# Substitutions in a minibinder against a Telluria zinc-finger protein

The target was a transcription factor zinc-finger domain-containing protein from the Telluria group.

Target sequence: MNLMNQMDPQSKQPPEQRDHPAHLYLVQLDPQSVVDGVRYDDTYLADEIRTCGTMRETCPVCGDGHLQLVLRQKNVRVPHLFCLECTRCFGAFLEDGTPALIE

Starting minibinder: GPEMPPFAEKEYYDENGNEVTIYIYVLRYYDDSIIIAAEVESEYDIESFGLDEVDENDYEALKEALEKLINKIKEKYPKAEEIKEKVLKKLLNQ

The two are predicted to dock like this:
């Protein structure tokens, strides 16, 4: 629950790294908060979702797999990033803490 | 409550009487970039046509990315050409 503990230590990066792409901070989301589904005992069975395309960011848990963009659709309450390998959901934020992937 | 609305949409009926809606999304990404993405909803399905990242200050790159998306959609949904000018006009007004 303490979001401050999830901040990326990228604040140590030299200020001259303008030639490198900025990083998004990825926060793992509870599937119940972003996708409709059915609760069975202590397990949440999220509905199937459709992905829109592949993002630069890789799954912070699985490694090399690129996250997929999930946009507005019937069973999705919140657009997010999705890992096809581990089925985890992620929110994306800019370095100043504001959300990315919004209009 | 509202989900993320599309940047532009075009709704029409195809030659079989099925409703088709083309959605274009323009999303903030990094400080100086955006994502342009497209989806098409038919009666019982939503199909993704991919996404592209572009520099928000490079209008020609924005046009190229949009044209690339529209060309992919047109292969299956010919009226996608009609949304192109709507999107470009809206981008210029921002």
């Amino acid at each position: 629950m303490n979001l401050m503990n999830q901040m990326d230590p990228q604040s140590k990066q030299p200020p001259e790294q303008r030639d490198h792409p900025a990083h998004l901070y990825l926060v793992q989301l509870d599937p119940q908060s972003v996708v409709d589904g059915v609760r069975y005992d202590d397990t949440y069975l999220a509905d199937e979702i459709r992905t829109c395309g592949t993002m630069r960011e890789t799954c912070p848990v699985c490694g090399d797999g690129h996250l997929q963009l999930v946009l507005r659709q019937k069973n999705v309450r919140v657009p997010h990033l999705f890992c096809l390998e581990c089925t985890r959901c992620f929110g994306a934020f800019l370095e100043d803490g504001t959300p990315a992937l919004i209009e | 409550g509202p989900e993320m609305p599309p940047f532009a949409e075009k709704e029409y009926y195809d030659e079989n009487g099925n409703e088709v809606t083309i959605y274009i999304y323009v999303l903030r990404y990094y400080d100086d970039s955006i994502i342009i993405a497209a989806e098409v909803e038919s009666e019982y399905d939503i199909e993704s046509f991919g996404l592209d990242e572009v520099d928000e200050n490079d209008y020609e790159a924005l046009k190229e990315a949009l044209e690339k998306l529209i060309n992919k959609i047109k292969e299956k949904y010919p009226k996608a050409e009609e949304i192109k000018e709507k999107v470009l006009k809206k981008l210029l007004n921002q």

All structures and binding effects described here were computed, and none was measured in an experiment.

## V26H and G50K

Binder Val26 grazed target Ile102 and Glu103, and binder Gly50 grazed target Cys52. With V26H and G50K in place, predicted binding rose over the starting design, and this became the reference.

His26 made a backbone hydrogen bond to target Glu103. Lys50 lay against target Cys52, Gly53, Met55 and Leu69 and hydrogen-bonded to the Thr54 backbone, partly displacing binder Leu51 from the interface. Lysine's long hydrocarbon stem and polar tip plausibly suited this mixed surface, though either substitution could have helped.

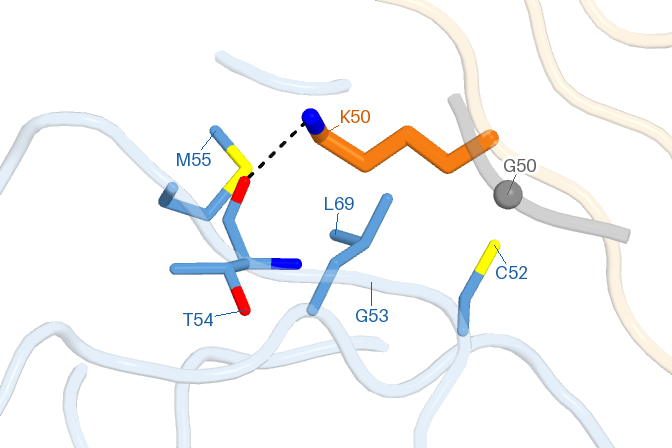
G50K beside target Cys52, Gly53, Thr54, Met55 and Leu69, with the old side chain gray, the new one orange and target residues blue. In every panel, a dashed line is a polar contact in that particular model; only those that persist from model to model count as bonds in the text.

## P6E and D31S

Binder Pro6 brushed target Glu103, while binder Asp31 had no lasting contact. The P6E/D31S variant was predicted to bind worse than the reference and was dropped.

Neither new residue engaged the target, and binder Met4 lost target Pro79 and Ile102. Removing the rigid proline may have loosened that loop.

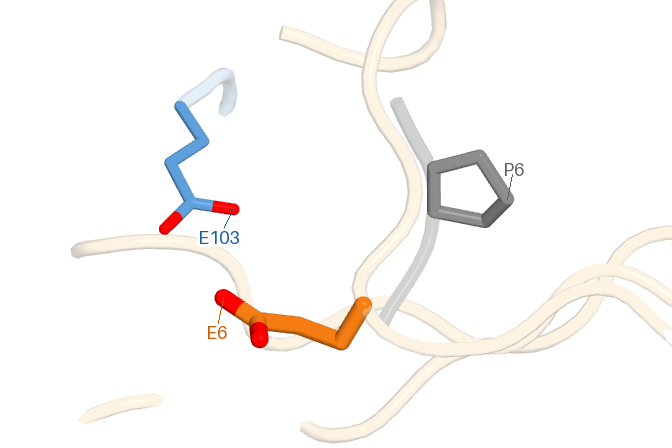
P6E near target Glu103, with the old binder overlaid on the new pose.

## R28F and I35K

Binder Arg28 touched target Leu94 and Ile102 and paired its backbone with Leu101 and Ile102. Binder Ile35 rested on target Met55. Incorporating R28F and I35K sharply reduced predicted affinity, so the reference stayed.

No reliable complex emerged. Placing a charge against the nonpolar methionine was one possible cost.

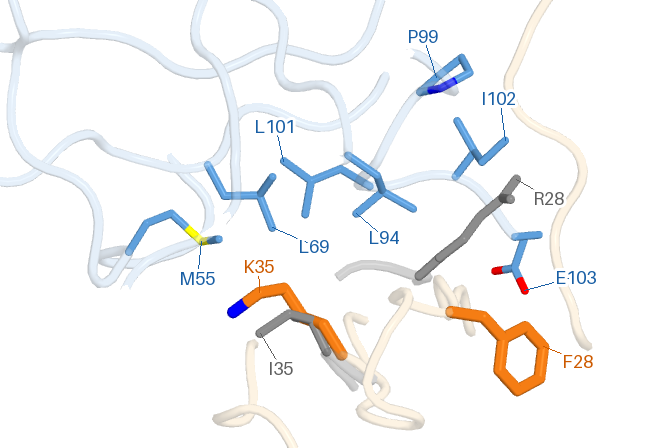
R28F and I35K overlaid on the reference pose, near target Met55, Leu94, Leu101 and Ile102.

## Y25W and S48T

Binder Tyr25 lay against target Leu71, and binder Ser48 against target Cys52. The binder with Y25W and S48T outbound the reference in the prediction and replaced it.

Trp25 kept Leu71 and also reached target Arg72 and Glu103. Thr48 kept Cys52 and hydrogen-bonded to the target's Thr51 backbone. The broader ring probably covered more surface, while threonine's branching, which suits strands, may have steadied its hydroxyl.

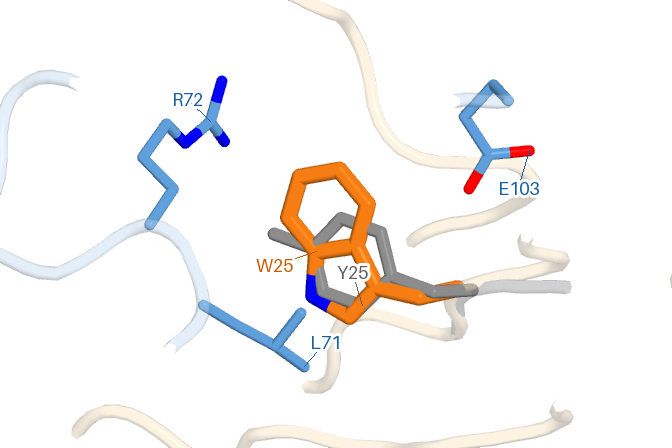
Y25W beside target Leu71, Arg72 and Glu103, with the old binder overlaid on the new pose.

## Y29I and E39S

Binder Tyr29 contacted target Leu24, Met55, Glu57 and Leu101 and hydrogen-bonded to Glu57. Binder Glu39 touched target Leu71. With Y29I and E39S in place, predicted binding fell steeply, and both were discarded.

The binder could not be placed with confidence. Isoleucine lacked tyrosine's reach and hydroxyl, a likely handicap here.

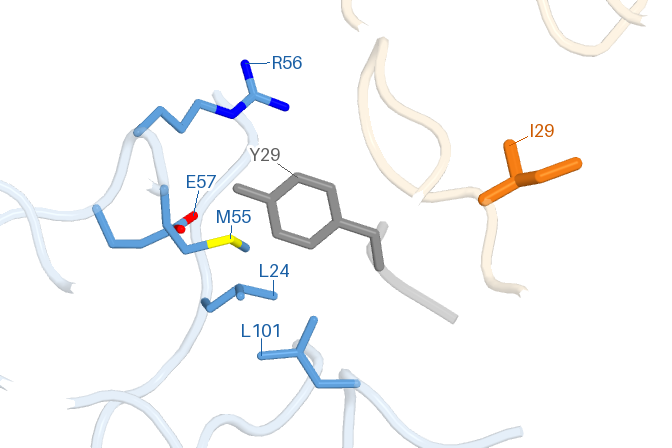
Y29I overlaid on the reference pose, near target Leu24, Met55, Glu57 and Leu101.

## M4Y and Y30F

Binder Met4 nestled against target Pro79, Ile102 and Glu103. Binder Tyr30 met target Ala22, His23, Leu24 and Arg56 and hydrogen-bonded to Glu57. The M4Y/Y30F variant bound far worse in the model and was set aside.

Tyr4 kept only Pro79, and Phe30 shifted to target Ala22, Leu94 and Glu95. Binder Glu3 lost its salt bridge to target Arg72, and binder Phe7 and His26 lost their backbone bonds to Glu103. A stiff ring at position 4 may have dislodged this region.

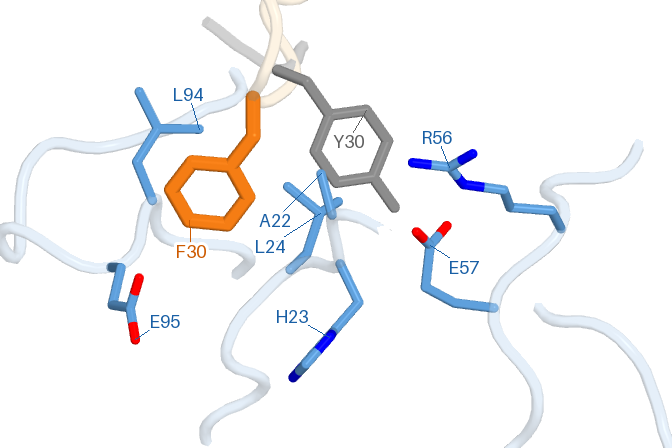
Y30F among target Ala22, His23, Leu24, Glu57, Leu94 and Glu95.

## D32W and K50V

Binder Asp32 had no stable contact, whereas binder Lys50 spanned the target's Cys52 loop and Leu69. Incorporating D32W and K50V greatly reduced computed affinity, leaving the reference unchanged.

Trp32 found target Arg18, but Val50 retained only Cys52, and several contacts with target Glu103 vanished. Valine, short and without a polar tip, probably could not do lysine's job.

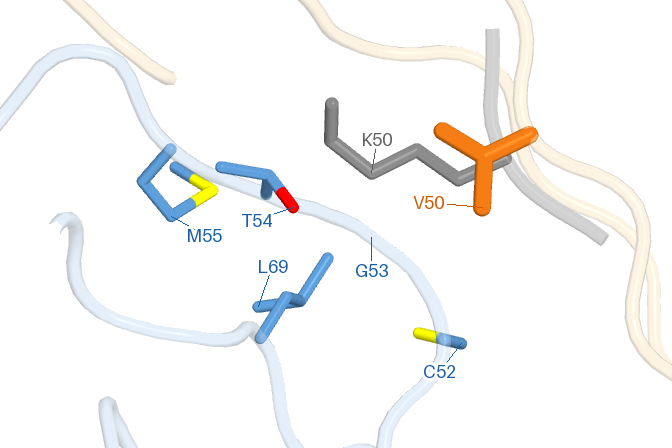
K50V beside target Cys52, Gly53, Thr54, Met55 and Leu69.

## D55N and D58G

Binder Asp55 and Asp58 sat in a loop without persistent target contacts. The binder with D55N and D58G was predicted to underperform the reference badly and was not kept.

It had no dependable pose, which the contacts did not explain. The aspartates may have supported the binder's own fold.

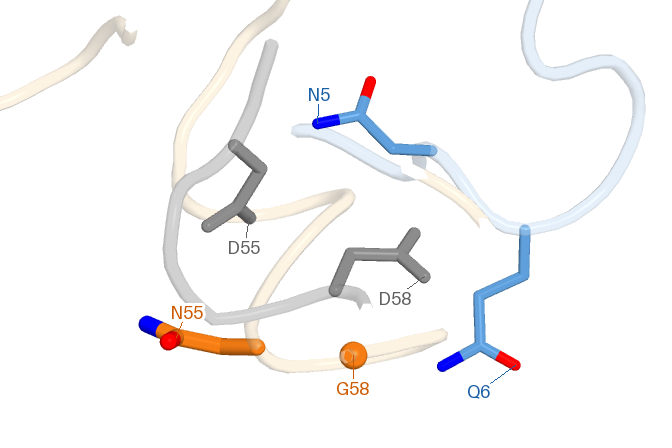
D55N and D58G overlaid on the reference pose, with target Asn5 and Gln6.

## R28Y and D52W

Binder Arg28 touched target Leu94 and paired with the Leu101 and Ile102 backbone, while binder Asp52 made no regular contact. With R28Y and D52W in place, predicted binding dropped a long way, and the reference stood.

Tyr28 preserved the pairing but traded Leu94 for target Ile102 and Glu103. Trp52 found no partner, and binder Lys50 lost target Met55. Backbone pairing alone apparently did not suffice.

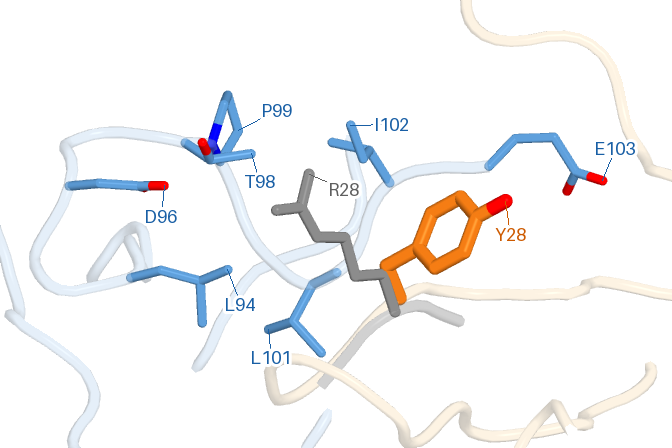
R28Y near target Leu94, Leu101, Ile102 and Glu103.

## Y30W and I46L

Binder Tyr30 lay by target Ala22, His23, Leu24 and Arg56, hydrogen-bonding to Glu57. Binder Ile46 contacted target Arg50 and Gln73. The Y30W/I46L variant was predicted to bind better and became the reference.

Trp30 rested on Ala22 and Leu24 without the Glu57 bond, suggesting that bond was dispensable. Leu46 kept isoleucine's partners and added a backbone hydrogen bond to Arg50, and binder Arg28 gained a bond to the target's Pro99 backbone. Either a better nonpolar fit or these new bonds could have been responsible.

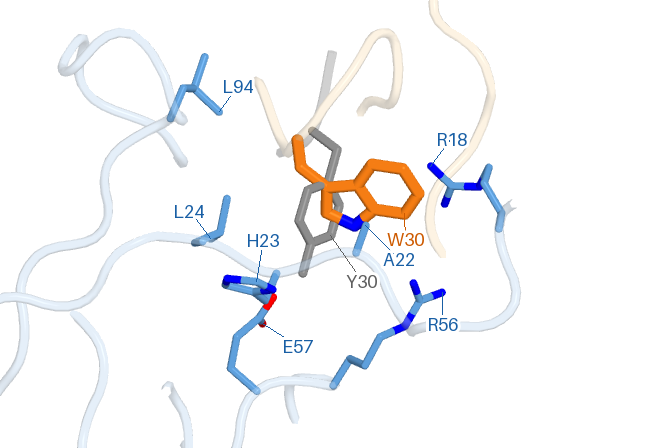
Y30W near target Ala22, His23, Leu24, Arg56 and Glu57.

## M4K and E39A

Binder Met4 touched target Pro79, Ile102 and Glu103 and made a backbone hydrogen bond to Arg72. Binder Glu39 skimmed target Leu71, Arg72 and Gln73. Incorporating M4K and E39A cut predicted affinity severely, so neither was retained.

Both positions disengaged, and binder Trp25, Leu27 and Leu46 lost contacts too. Lysine's charge was probably unwelcome beside proline and isoleucine.

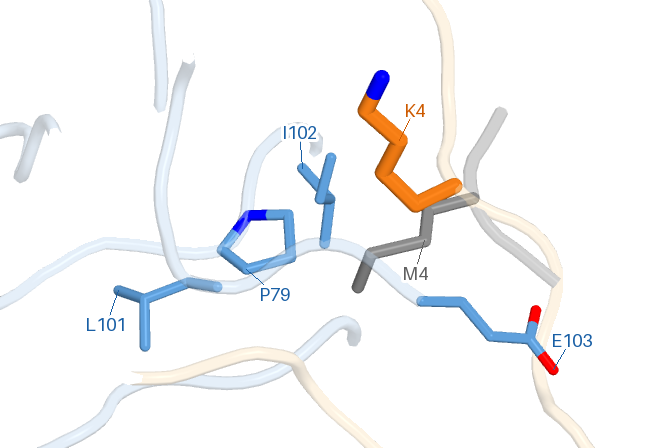
M4K near target Pro79, Leu101, Ile102 and Glu103.

## W25Y and H26V

Binder Trp25 covered target Leu71, Arg72 and Glu103, and binder His26 made a backbone bond to Glu103. The binder with W25Y and H26V, both reversions, fell far short of the reference in predicted binding and was dropped.

Tyr25 reached only Leu71. Val26 paired with target Ile102 instead, and binder Leu27 lost Leu71 and Ile102. The original pair seemed to seat this strand less favorably.

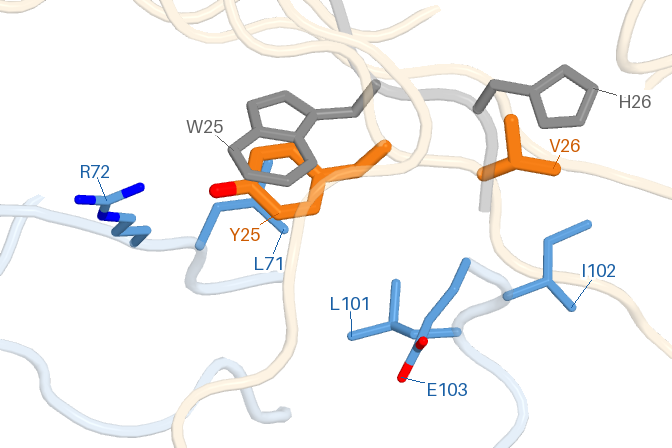
W25Y and H26V beside target Leu71, Arg72, Ile102 and Glu103.

## M4V and A38S

Binder Met4 lay against target Pro79, Ile102 and Glu103, while binder Ala38 only just met target Cys52. With M4V and A38S in place, modelled binding fell heavily, and the reference remained.

No trustworthy pose resulted. Valine may have lacked methionine's reach, or serine may have destabilized its strand.

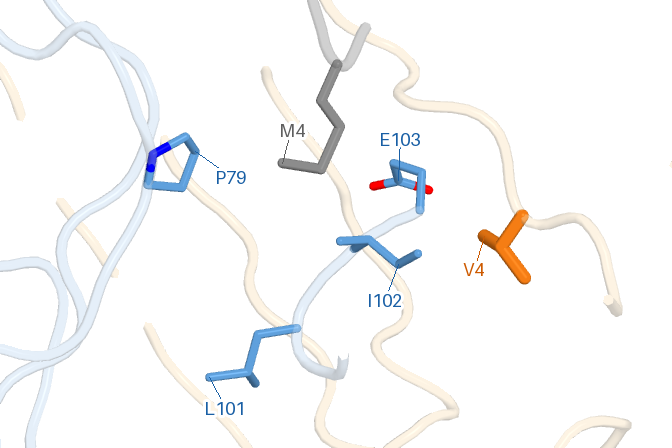
M4V overlaid on the reference pose, near target Pro79, Leu101, Ile102 and Glu103.

## R28K and Y29F

Binder Arg28 engaged target Leu94, Pro99, Leu101 and Ile102. Binder Tyr29 touched target Leu24 and Met55 and hydrogen-bonded to Glu57. The R28K/Y29F variant was predicted to bind much worse and was discarded.

Although both substitutions were conservative, the placement became uncertain. Arginine's broad hydrogen-bonding head, tyrosine's hydroxyl or both may have been needed.

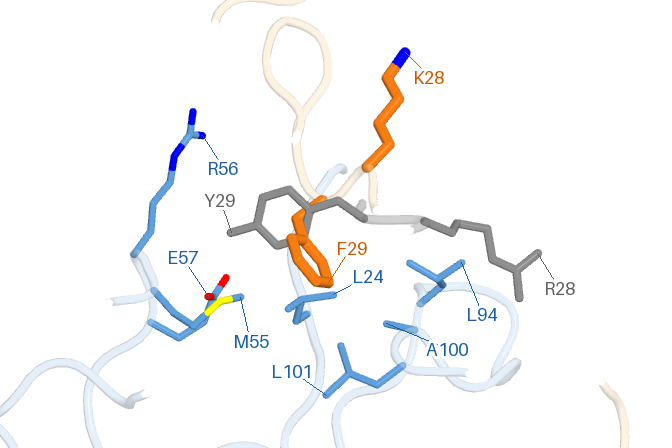
R28K and Y29F near target Leu24, Met55, Glu57, Leu94 and Leu101.

## R28E and D45Y

Binder Arg28 held the target's Pro99 to Ile102 stretch, and binder Asp45 formed a salt bridge with target Arg50. Incorporating R28E and D45Y lowered predicted affinity drastically, and neither was carried forward.

The binder adopted a different pose, with Glu28 unengaged and Tyr45 on target Ile102. Charge reversal near the target's acidic tail and loss of the salt bridge could each have contributed.

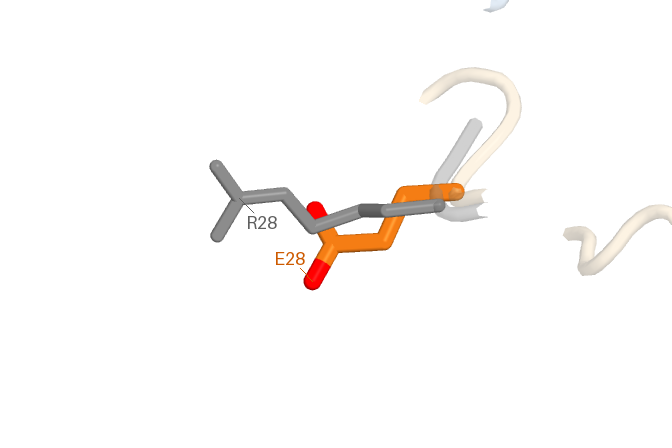
R28E with the old binder overlaid on the new pose and no target residue close enough to draw.

## W30D and E64D

Binder Trp30 rested on target Ala22 and Leu24, while binder Glu64, in a helix, had no steady partner. The binder with W30D and E64D underperformed the reference in the model and was set aside.

Asp30 kept only Ala22, Asp64 remained unengaged, and binder Arg28 lost its bond to target Pro99. A small acid probably covered this nonpolar patch poorly.

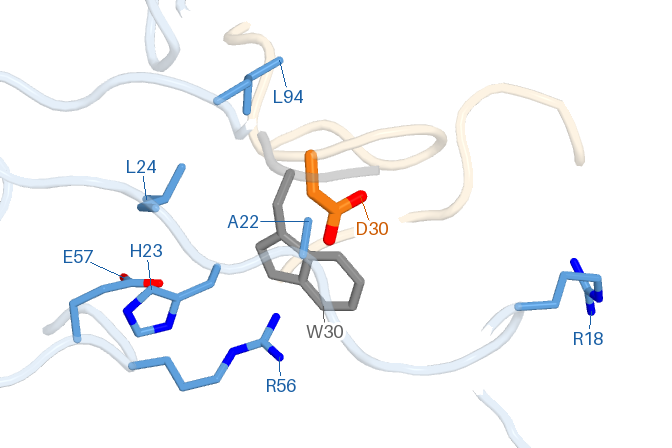
W30D near target Ala22, His23, Leu24 and Glu57.

## Y29P and I35V

Binder Tyr29 contacted target Leu24, Met55 and Glu57, and binder Ile35 shared Met55. With Y29P and I35V in place, predicted binding plunged, so the reference was kept.

The model gave no convincing complex. Proline removed the ring and hydroxyl of tyrosine and probably distorted the strand, while valine offered Met55 less surface.

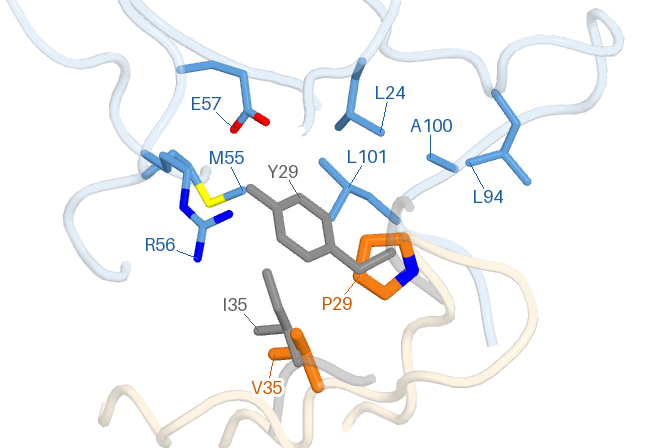
Y29P and I35V overlaid on the reference pose, near target Leu24, Met55 and Glu57.

## Y29R and E39D

Binder Tyr29 bridged target Leu24, Met55 and Glu57, and binder Glu39 lightly touched target Leu71, Arg72 and Gln73. The Y29R/E39D variant was expected to bind far worse and was dropped.

Its pose was unreliable. Arginine could in principle have paired with Glu57, but perhaps could not replace a ring against leucine and methionine.

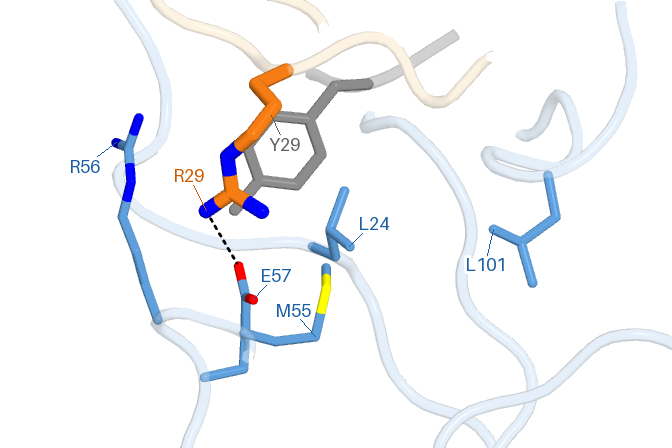
Y29R near target Leu24, Met55, Arg56, Glu57 and Leu101.

## H26V and T48N

Binder His26 made a backbone bond to target Glu103. Binder Thr48 touched target Thr51 and Cys52 and hydrogen-bonded to the Thr51 backbone. Incorporating H26V and T48N reduced predicted affinity, and the reference held.

Asn48 kept only Cys52. Val26 again paired with target Ile102, and binder Leu27 again lost target Leu71. The recurrence suggested that histidine helped position the strand, although it was never changed alone.

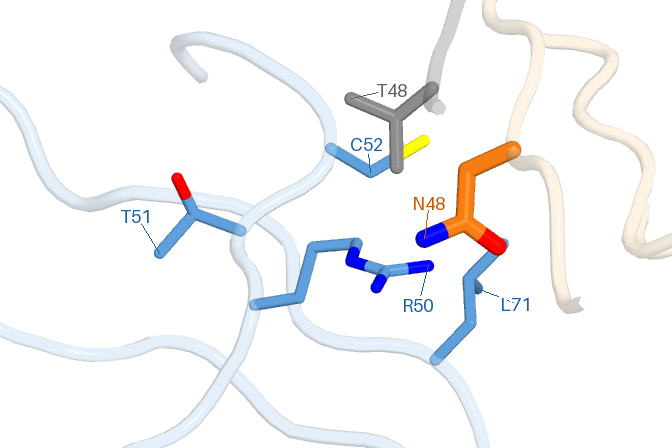
T48N beside target Arg50, Thr51, Cys52 and Leu71.

## What the predictions favored

The best design combined Y25W, V26H, Y30W, I46L, S48T and G50K. It had a confidently modelled interface and was predicted to bind far better than the starting binder.

Final minibinder: GPEMPPFAEKEYYDENGNEVTIYIWHLRYWDDSIIIAAEVESEYDLETFKLDEVDENDYEALKEALEKLINKIKEKYPKAEEIKEKVLKKLLNQ

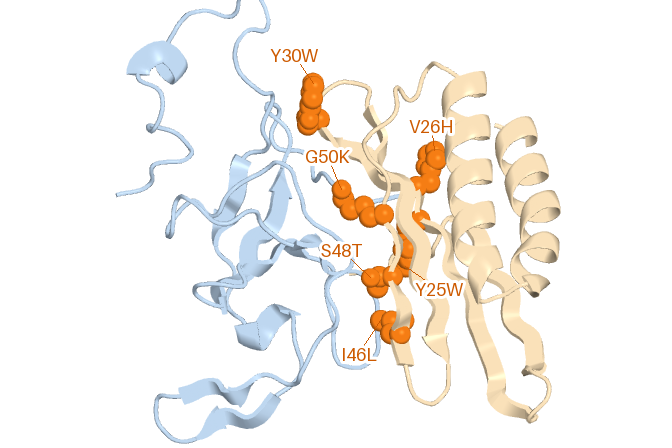
The final complex, with the target pale blue, the binder pale orange and side chains that differ from the start as orange spheres.

Because substitutions came in pairs, preferences at single positions remained inferences. The predictions favored a binder strand laid along the target's Leu101 to Glu103 tail, carrying a broad tryptophan at 25, histidine at 26, nonpolar leucine at 27 and arginine at 28. Next came tyrosine at 29, offering a ring to target Leu24 and Met55 and a hydroxyl to Glu57, and tryptophan at 30 over target Ala22 and Leu24. Flexible binder Met4 suited target Pro79 and Ile102, and binder Ile35 suited target Met55.

Along the target's Arg50 to Thr54 loop, the predictions favored an acid at binder position 45, leucine at 46, threonine at 48 and a long, polar-tipped lysine at 50. They disfavored designs that replaced binder Met4, Arg28 or Tyr29, put charge on nonpolar patches, shortened Lys50, or altered the loop aspartates at 55 and 58, even though those two made no lasting contact with the target.